# Design review: a nanobody against a Geobacteraceae response regulator

The target is a PilZ domain-containing response regulator from Geobacteraceae, and the sequence shown may be only part of the full protein. The binder is a 112-residue nanobody.

Target sequence: MAYPKIMLVDDTRLILELEKSFLKLSHVDVVTAGNGAEALELIRKDPPDLIFMDMHMPVMDGIACCTELKADPFLCGIPVVMLTTAGKEEDRELAKAAGCDNFLTKPVDRRLFLDLARKYTNAVDRREQRLPCRLPALFLVGKAPAAGLVLDIGDGGVFVATKERLLLHQRLRLALYLEGERPVLLELKGWAAWLNEEGKRVHSSLPAGFGMEFLELGEEESAALKSYLASLRPEEPSAS

Starting nanobody: EVQLVESGGGLVQAGGSLRLSCVASGIDISTKAMAWYRQPPGNERDWVATIWKQLILYADSVKGRFTVSRDNAKNTLYLQMNSLEPEDTATYYCWDQFGDIWGQGTLVTVSS

A model of the two together, with the target as the first chain:
Amino acid sequence: MAYPKIMLVDDTRLILELEKSFLKLSHVDVVTAGNGAEALELIRKDPPDLIFMDMHMPVMDGIACCTELKADPFLCGIPVVMLTTAGKEEDRELAKAAGCDNFLTKPVDRRLFLDLARKYTNAVDRREQRLPCRLPALFLVGKAPAAGLVLDIGDGGVFVATKERLLLHQRLRLALYLEGERPVLLELKGWAAWLNEEGKRVHSSLPAGFGMEFLELGEEESAALKSYLASLRPEEPSAS
Amino acid sequence: EVQLVESGGGLVQAGGSLRLSCVASGIDISTKAMAWYRQPPGNERDWVATIWKQLILYADSVKGRFTVSRDNAKNTLYLQMNSLEPEDTATYYCWDQFGDIWGQGTLVTVSS
Repeated sequence: MAYPKIMLVDDTRLILELEKSFLKLSHVDVVTAGNGAEALELIRKDPPDLIFMDMHMPVMDGIACCTELKADPFLCGIPVVMLTTAGKEEDRELAKAAGCDNFLTKPVDRRLFLDLARKYTNAVDRREQRLPCRLPALFLVGKAPAAGLVLDIGDGGVFVATKERLLLHQRLRLALYLEGERPVLLELKGWAAWLNEEGKRVHSSLPAGFGMEFLELGEEESAALKSYLASLRPEEPSAS
Repeated sequence: EVQLVESGGGLVQAGGSLRLSCVASGIDISTKAMAWYRQPPGNERDWVATIWKQLILYADSVKGRFTVSRDNAKNTLYLQMNSLEPEDTATYYCWDQFGDIWGQGTLVTVSS
């Protein structure tokens, strides 16, 4: 089972690297192309799940590329977000006529970019807050438990540092002790939503391990988790 | 040098109880994921229980009958085994999961 694939098409290397950096915390594969002709070649070999396409490029521009994609019955379902220049209304009309699914105005803003990406794939970094922590964890993979260290935690998942090798989307159970004034032992079900493998790090600032997405939290588990997360956040100042 | 030494095994009648000990030297068990495994005669080692900080997990076959605990002052891991069955006959090992260090084992025989 593979990660969803997002294609970035732009003739400017700096913009490609910026957009790649926006996706570094997401559970996606990224592929890049320098123009529409290169993009079409790659798309026909291995179609992506979402395309961000610069409008003006040498060799083949984004309008021509999008038009060809949308005319192909096997490719027309791929969402295309066109990158346009502010104040160019005719460019937006051309992009609409080519069949693009949405627009993003340059210069590319990280928040808006990720918001649009989330519209088309749920594997992109959600605005779920992950708070740093260091919590011992045990998790069951097959016959026997393995030990790990939870290094960040949110209401939908955790990152677990471990030398144990998992398979992408492997189902698991995880036991976690939430320390604090009201300590609680949680047993959580979920799956390995992404892997941070020794030789292939998705997130270079984290050690080897995996991201776990929780499945079907009960009311008690959800409440305990929310209470713990609240205890880690500073209280907001009172509004007048 | 790290050593784990199990003791407390022996012969017991079905329905009886035993308490196994695993004395550690060279490591601080309070900072480790510690486990009990057992190897029935002619079979592979099977997981029994694991303790890591306040986290404790048991194999389904021993839940409700076995209790793992530790005494950090004595650097000792315990396995309290109640309501023993002939199927519990095995050599029992303790294991430091992080260091991958095993003890020599202690034999438990449960007669019918």

The site lies in the target's C-terminal half. It takes in strand residues P136 to L138, L140, A146, A147, A175 to Y177, L185 and E187, along with loop residues K143 to P145. Numbering runs sequentially along each chain and follows no antibody scheme.

Every structure and outcome here is a model's prediction, untested by experiment. Each mutant is built on and compared with the working design, the best so far. At first this is the starting nanobody, which cannot be placed reliably on the target.

## L57G

This substitution removes the side chain of L57 in the binder's CDR2, whose contacts are unknown at this stage. We'd expect the mutant to bind more weakly than the working design. Its placement is also uncertain, so any explanation is tentative: glycine gives up nonpolar surface and may loosen the backbone. L57 stays.

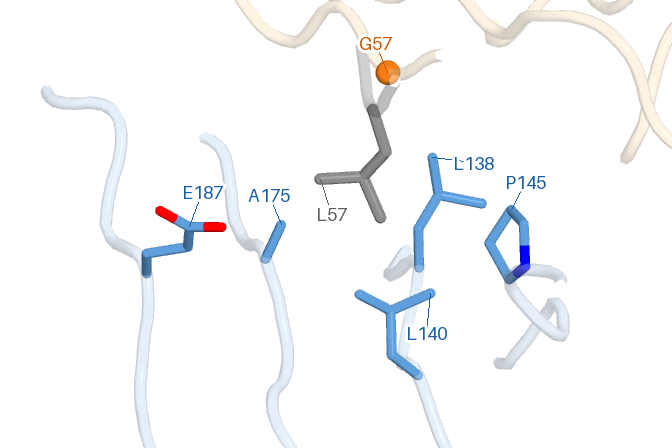
L57G near target L138, L140, P145, A175 and E187, with the old side chain gray, the new one orange and target residues blue. Dashes in these pictures mark polar contacts in a single prediction; the description keeps to bonds found in a majority of the models.

## W52V

W52, another CDR2 residue with no established partners yet, becomes a small, branched valine. The predicted complex is likely looser than with the working design. No reliable binding mode emerges, but the result suggests that hydrophobic character alone cannot replace the large indole ring. The substitution is dropped.

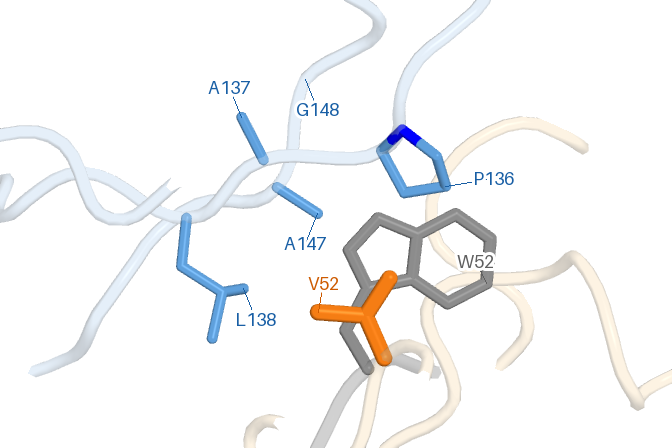
W52V beside target P136, A137, L138, A147 and G148.

## W52S

The same tryptophan now becomes serine, which is small and polar. In the prediction, this mutant seems to bind less strongly than the working design. Its position on the target is unresolved. Serine offers a hydroxyl but very little surface to bury, so lost bulk is again a plausible cause, and W52 stays.

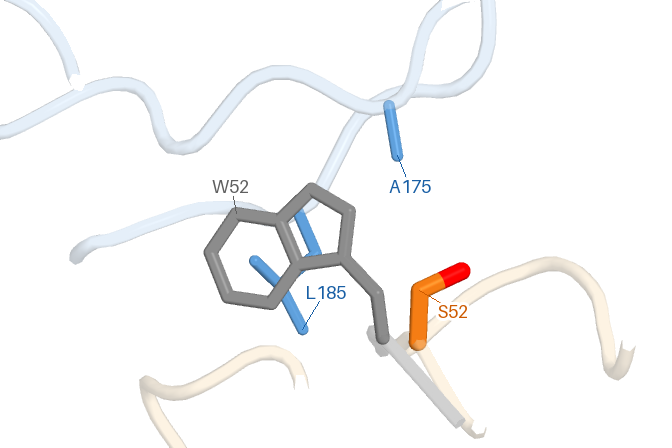
W52S with target A175 and L185, the old binder overlaid on the mutant's pose.

## W52N

Asparagine puts a short polar amide in place of the W52 ring. The substitution lowers predicted affinity. There are still no dependable contacts to interpret, although an amide would be a poor substitute if the ring's role is to cover nonpolar surface. The starting nanobody remains the working design.

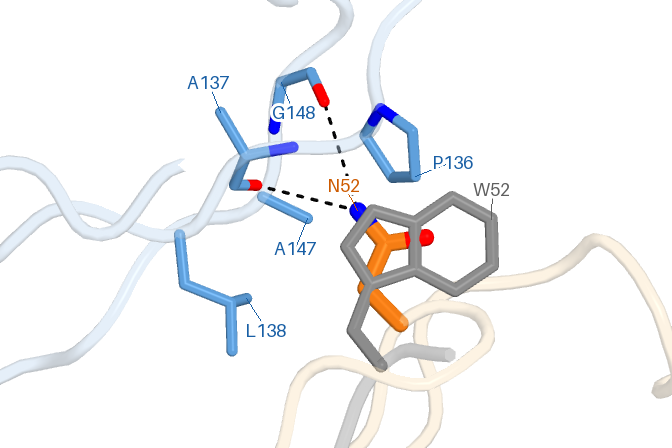
W52N beside target P136, A137, L138, A147 and G148.

## K53F and L55P

Two CDR2 residues change together: charged K53 becomes aromatic, and L55 becomes a backbone-restricting proline. Neither has known contacts beforehand. For this mutant, we'd expect stronger binding than the working design's.

The nanobody now takes a defined position, with F53 against target Y177 and L185, and P55 against target E187. A phenyl ring plausibly suits those tyrosine and leucine side chains better than lysine does, although the two substitutions cannot be credited separately. Both are carried forward.

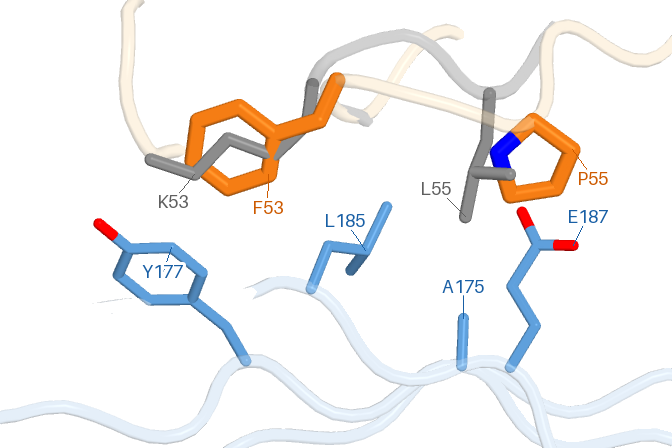
K53F and L55P with target A175, Y177, L185 and E187, the old binder overlaid on the mutant's pose.

## W52M

In the new working design, W52 lies against target A137, L138, A175, L176, Y177 and L185. Methionine replaces it with a flexible hydrophobic chain. The predicted complex is likely much looser, and the mutant loses its defined placement. A broad, rigid ring can bridge neighboring strands in a way that a thin chain probably cannot, which also fits the valine, serine and asparagine results. W52 is retained.

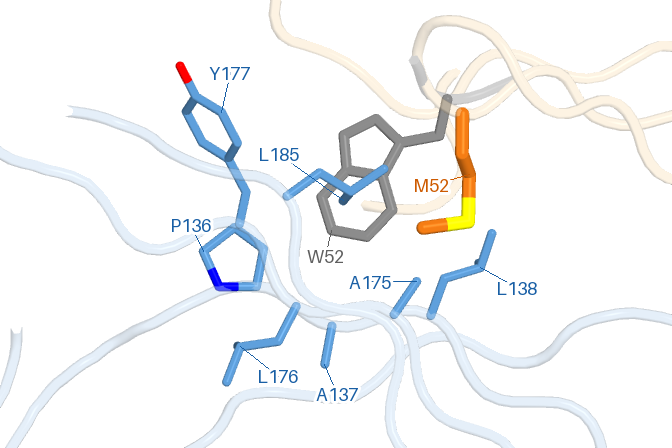
W52M overlaid on the earlier design's pose, with target P136, A137, L138, A175, L176, Y177 and L185.

## F53Y and F98L

F53, which contacts target Y177 and L185, gains a hydroxyl. F98 in CDR3, which covers target P136, A137, L138 and A147, becomes leucine. The modelled mutant seems to bind less strongly than the working design, and it cannot be placed with confidence. Leucine may cover F98's patch less fully than a flat ring, but this pair does not isolate the cause. Neither substitution is kept.

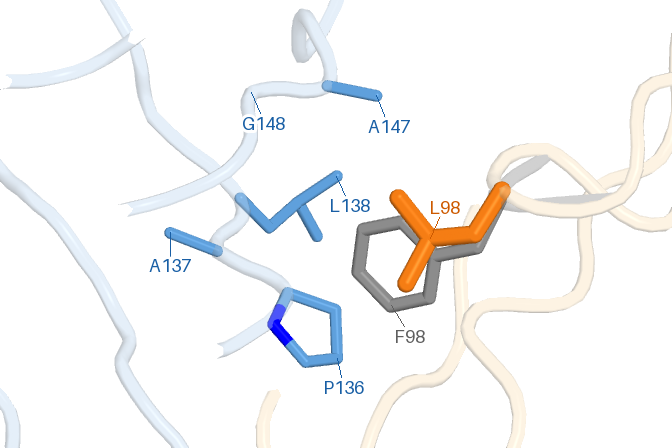
F98L overlaid on the earlier design's pose, with target P136, A137, L138, A147 and G148.

## K32G and Q97E

K32 in CDR1, which has no persistent target contact, becomes glycine. Q97 in CDR3 becomes glutamate; the glutamine touches target L138 and A147 and hydrogen-bonds to the backbone of target P145. Together the substitutions sharply lower predicted affinity, and the binding mode becomes uncertain.

Proline's backbone offers only a carbonyl acceptor, to which glutamine can donate a hydrogen bond but charged glutamate cannot. That may explain the loss, though glycine could also unsettle CDR1. Both are dropped.

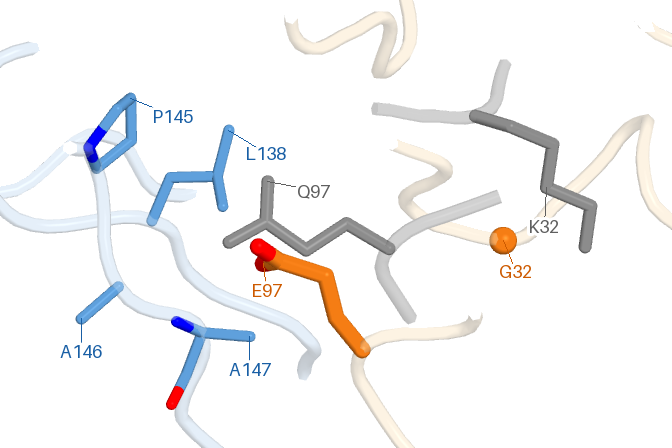
Q97E and K32G, with target L138, P145, A146 and A147.

## D28N

This substitution neutralizes D28, a CDR1 residue that makes no lasting contact with the target. We'd expect binding on par with the working design's. N28 also stays clear of the target, so the charge here probably matters little. The working design keeps D28.

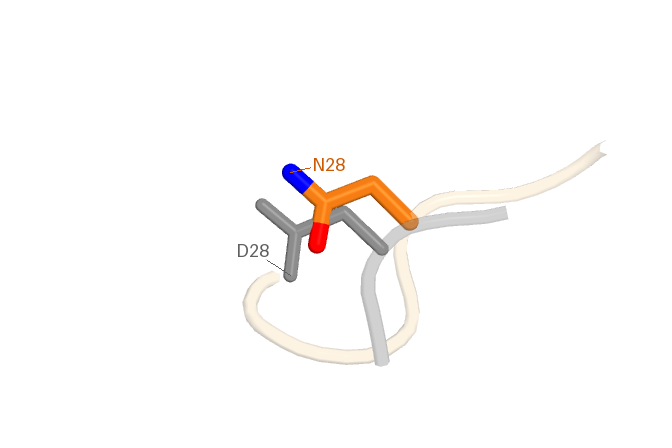
D28N, with no target residue close enough to be drawn.

## F53Y and Q54E

F53, resting against target Y177 and L185, again becomes tyrosine. Its neighbor Q54, which only grazes target L185 and E187, becomes glutamate. The predicted complex is likely tighter than with the working design.

Y53 contacts target Y177 and P183, while E54 brushes target Y177. Binder W52 gains a backbone hydrogen bond to target Y177 and loses contact with target L185. A small shift of CDR2 may underlie the gain, but neither substitution is isolated. Since tyrosine is tolerated here, F98L becomes the likelier cause of the earlier pair's loss. Y53 and E54 are carried forward.

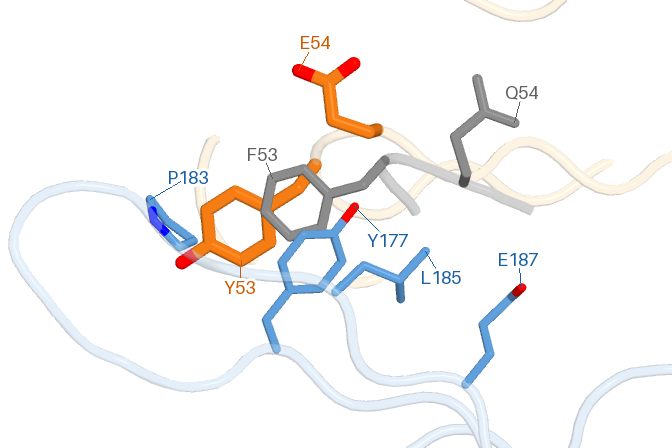
F53Y and Q54E, with target Y177, P183, L185 and E187.

## T50E and W52S

T50 in CDR2, lightly touching target L138 and P145, becomes glutamate. W52 becomes serine; at this point it contacts target P136, A137, L138, L176 and Y177, with its backbone hydrogen-bonded to that tyrosine. The modelled mutant seems to bind far less strongly than the working design and has no dependable placement. Removing the ring is already unfavorable alone, and a charge beside nonpolar target residues may add to the cost. Both are discarded.

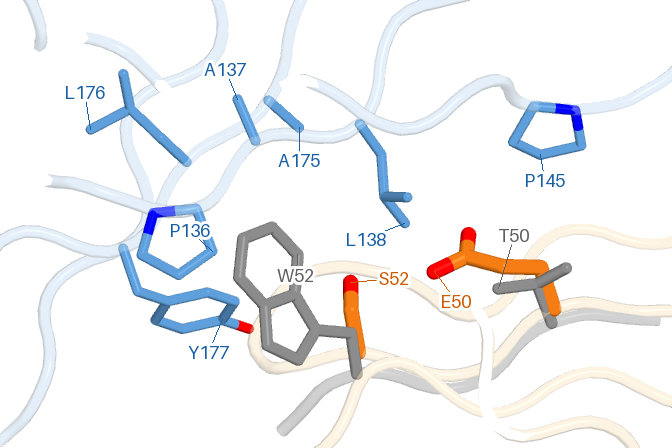
T50E and W52S overlaid on the earlier design's pose, with target P136, A137, L138, P145, A175, L176 and Y177.

## W52M and F98V

Methionine replaces W52 and valine replaces F98. Both original rings touch target P136, A137 and L138, with W52 extending to target L176 and Y177, and F98 to target A147. The pair greatly lowers predicted affinity, and no clear binding mode survives. The smaller side chains probably leave the shared patch poorly covered. W52M alone was already costly, so valine's share is unknown. Both rings stay.

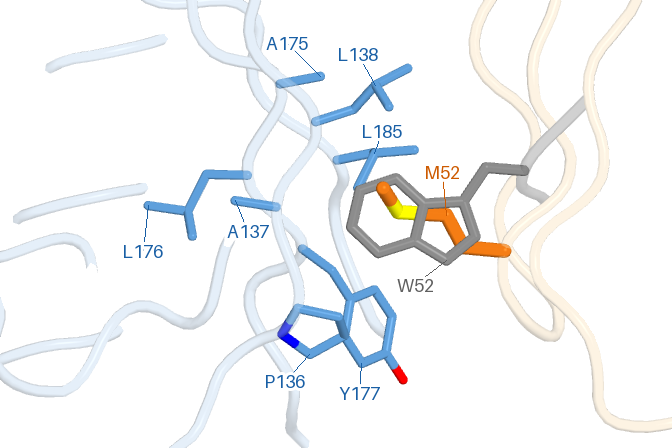
W52M with target P136, A137, L138, A175, L176, Y177 and L185.

## Y53R and Q97A

Y53, against target Y177 and P183, becomes arginine. Q97, which touches target L138 and A147 and bonds to the target P145 backbone, becomes alanine. We'd expect much weaker binding than the working design's, and the model no longer places the nanobody reliably. Arginine restores the positive charge that position 53 had at the start, while alanine has no side-chain hydrogen-bond donor. Either could be responsible, and neither is kept.

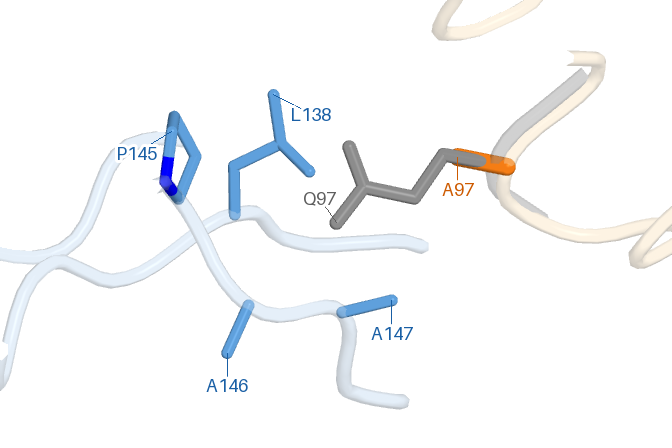
Q97A overlaid on the earlier design's pose, with target L138, P145, A146 and A147.

## P55L

In the current working design, P55 no longer holds a consistent target contact. This substitution returns it to the original leucine. The predicted complex is likely much tighter.

L55 makes light contact with target L138, A175, L185 and E187. Binder W52 and Y53 both now reach target L185, while the W52 backbone hydrogen bond and the contact between Y53 and target P183 disappear. Leucine's own contacts seem too slight to explain so large a gain; releasing proline's constraint may let the rings settle better. The earlier gain from K53F and L55P may therefore have come despite the proline. L55 is carried forward.

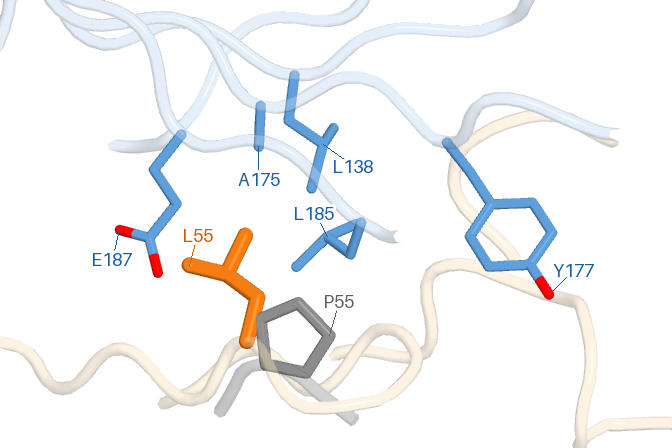
P55L with target L138, A175, Y177, L185 and E187.

## Y53L and Q97F

Y53, now against target Y177 and L185, becomes leucine. Q97, which contacts target A147 and bonds to the target P145 backbone, becomes phenylalanine. In the prediction, this mutant seems to bind far less strongly than the working design.

L53 keeps the tyrosine's partners, and F97 spreads over target L138, P145, A146 and A147. However, the hydrogen bond is gone, and binder W52 loses contact with target L176. The added nonpolar contact apparently fails to offset these losses or the missing ring at position 53, although the causes cannot be separated. Both substitutions are dropped.

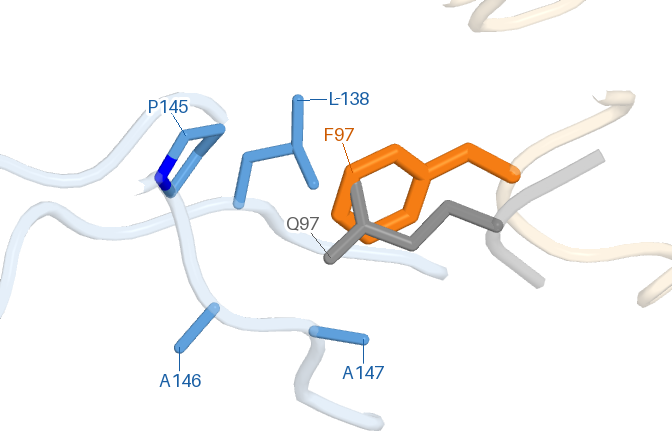
Q97F with target L138, P145, A146 and A147.

## W52D and F98L

W52, spanning target P136 to L138, A175 to Y177 and L185, becomes aspartate. F98, on target P136 to L138 and A147, becomes leucine. The pair lowers predicted affinity by a wide margin and leaves the placement unresolved. A short, charged side chain probably suits this nonpolar surface poorly, and shrinking the nearby ring may compound the problem. The working design is unchanged.

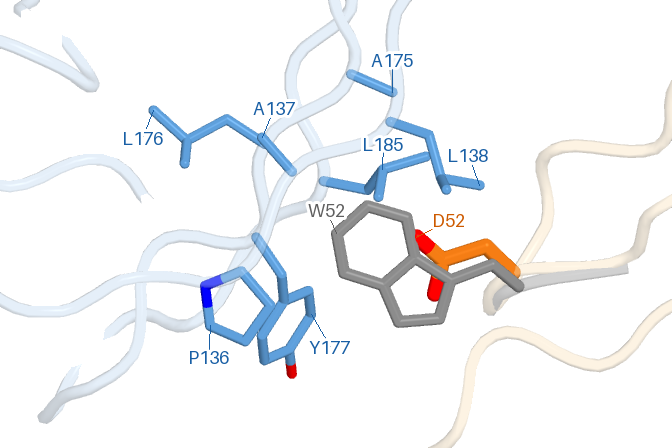
W52D overlaid on the earlier design's pose, with target P136, A137, L138, A175, L176, Y177 and L185.

## The final design

The best design overall is the P55L mutant. Because position 55 has reverted, it differs from the start only by K53Y and Q54E. It is predicted to bind far more strongly than the starting nanobody, through a confidently modelled interface.

Final nanobody: EVQLVESGGGLVQAGGSLRLSCVASGIDISTKAMAWYRQPPGNERDWVATIWYELILYADSVKGRFTVSRDNAKNTLYLQMNSLEPEDTATYYCWDQFGDIWGQGTLVTVSS

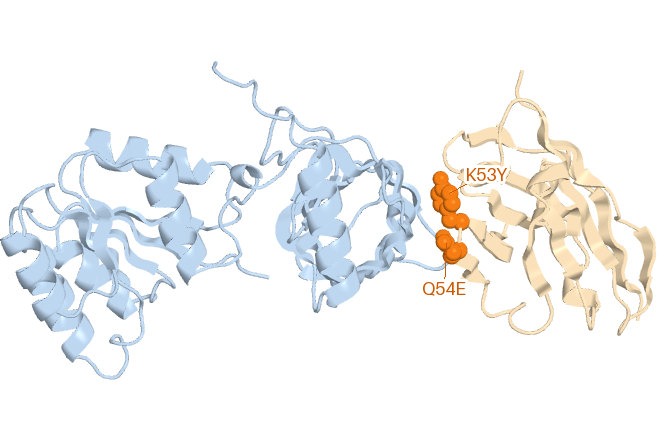
The whole final complex, with the target pale blue, the binder pale orange and side chains that differ from the start shown as orange spheres.

## What this target wants from a binder

The predictions favor aromatic side chains spread over the target's largely nonpolar strands. Tryptophan at binder position 52 has the firmest support: it spans target P136 to L138, A175 to Y177 and L185, and every replacement tried is unfavorable. Position 53 appears to suit tyrosine or phenylalanine, against target Y177 and L185. F98 covers target P136 to L138 and A147, while Q97 supplies a hydrogen bond to the target P145 backbone. Evidence for positions 53, 97 and 98 comes only from paired substitutions.

Around this core, the models favor leucine over proline at binder position 55, and leucine over glycine at 57, which meets target L140 and P145. Binder A33 contacts target L138, and framework W47 lies along target K143 to P145, though neither was varied. E54 is compatible with the interface but has no isolated benefit, and the charge at position 28 seems to matter little.

The predictions argue against shrinking the rings at 52 and 98, placing charges against the nonpolar core, and trading Q97's hydrogen bond for extra bulk.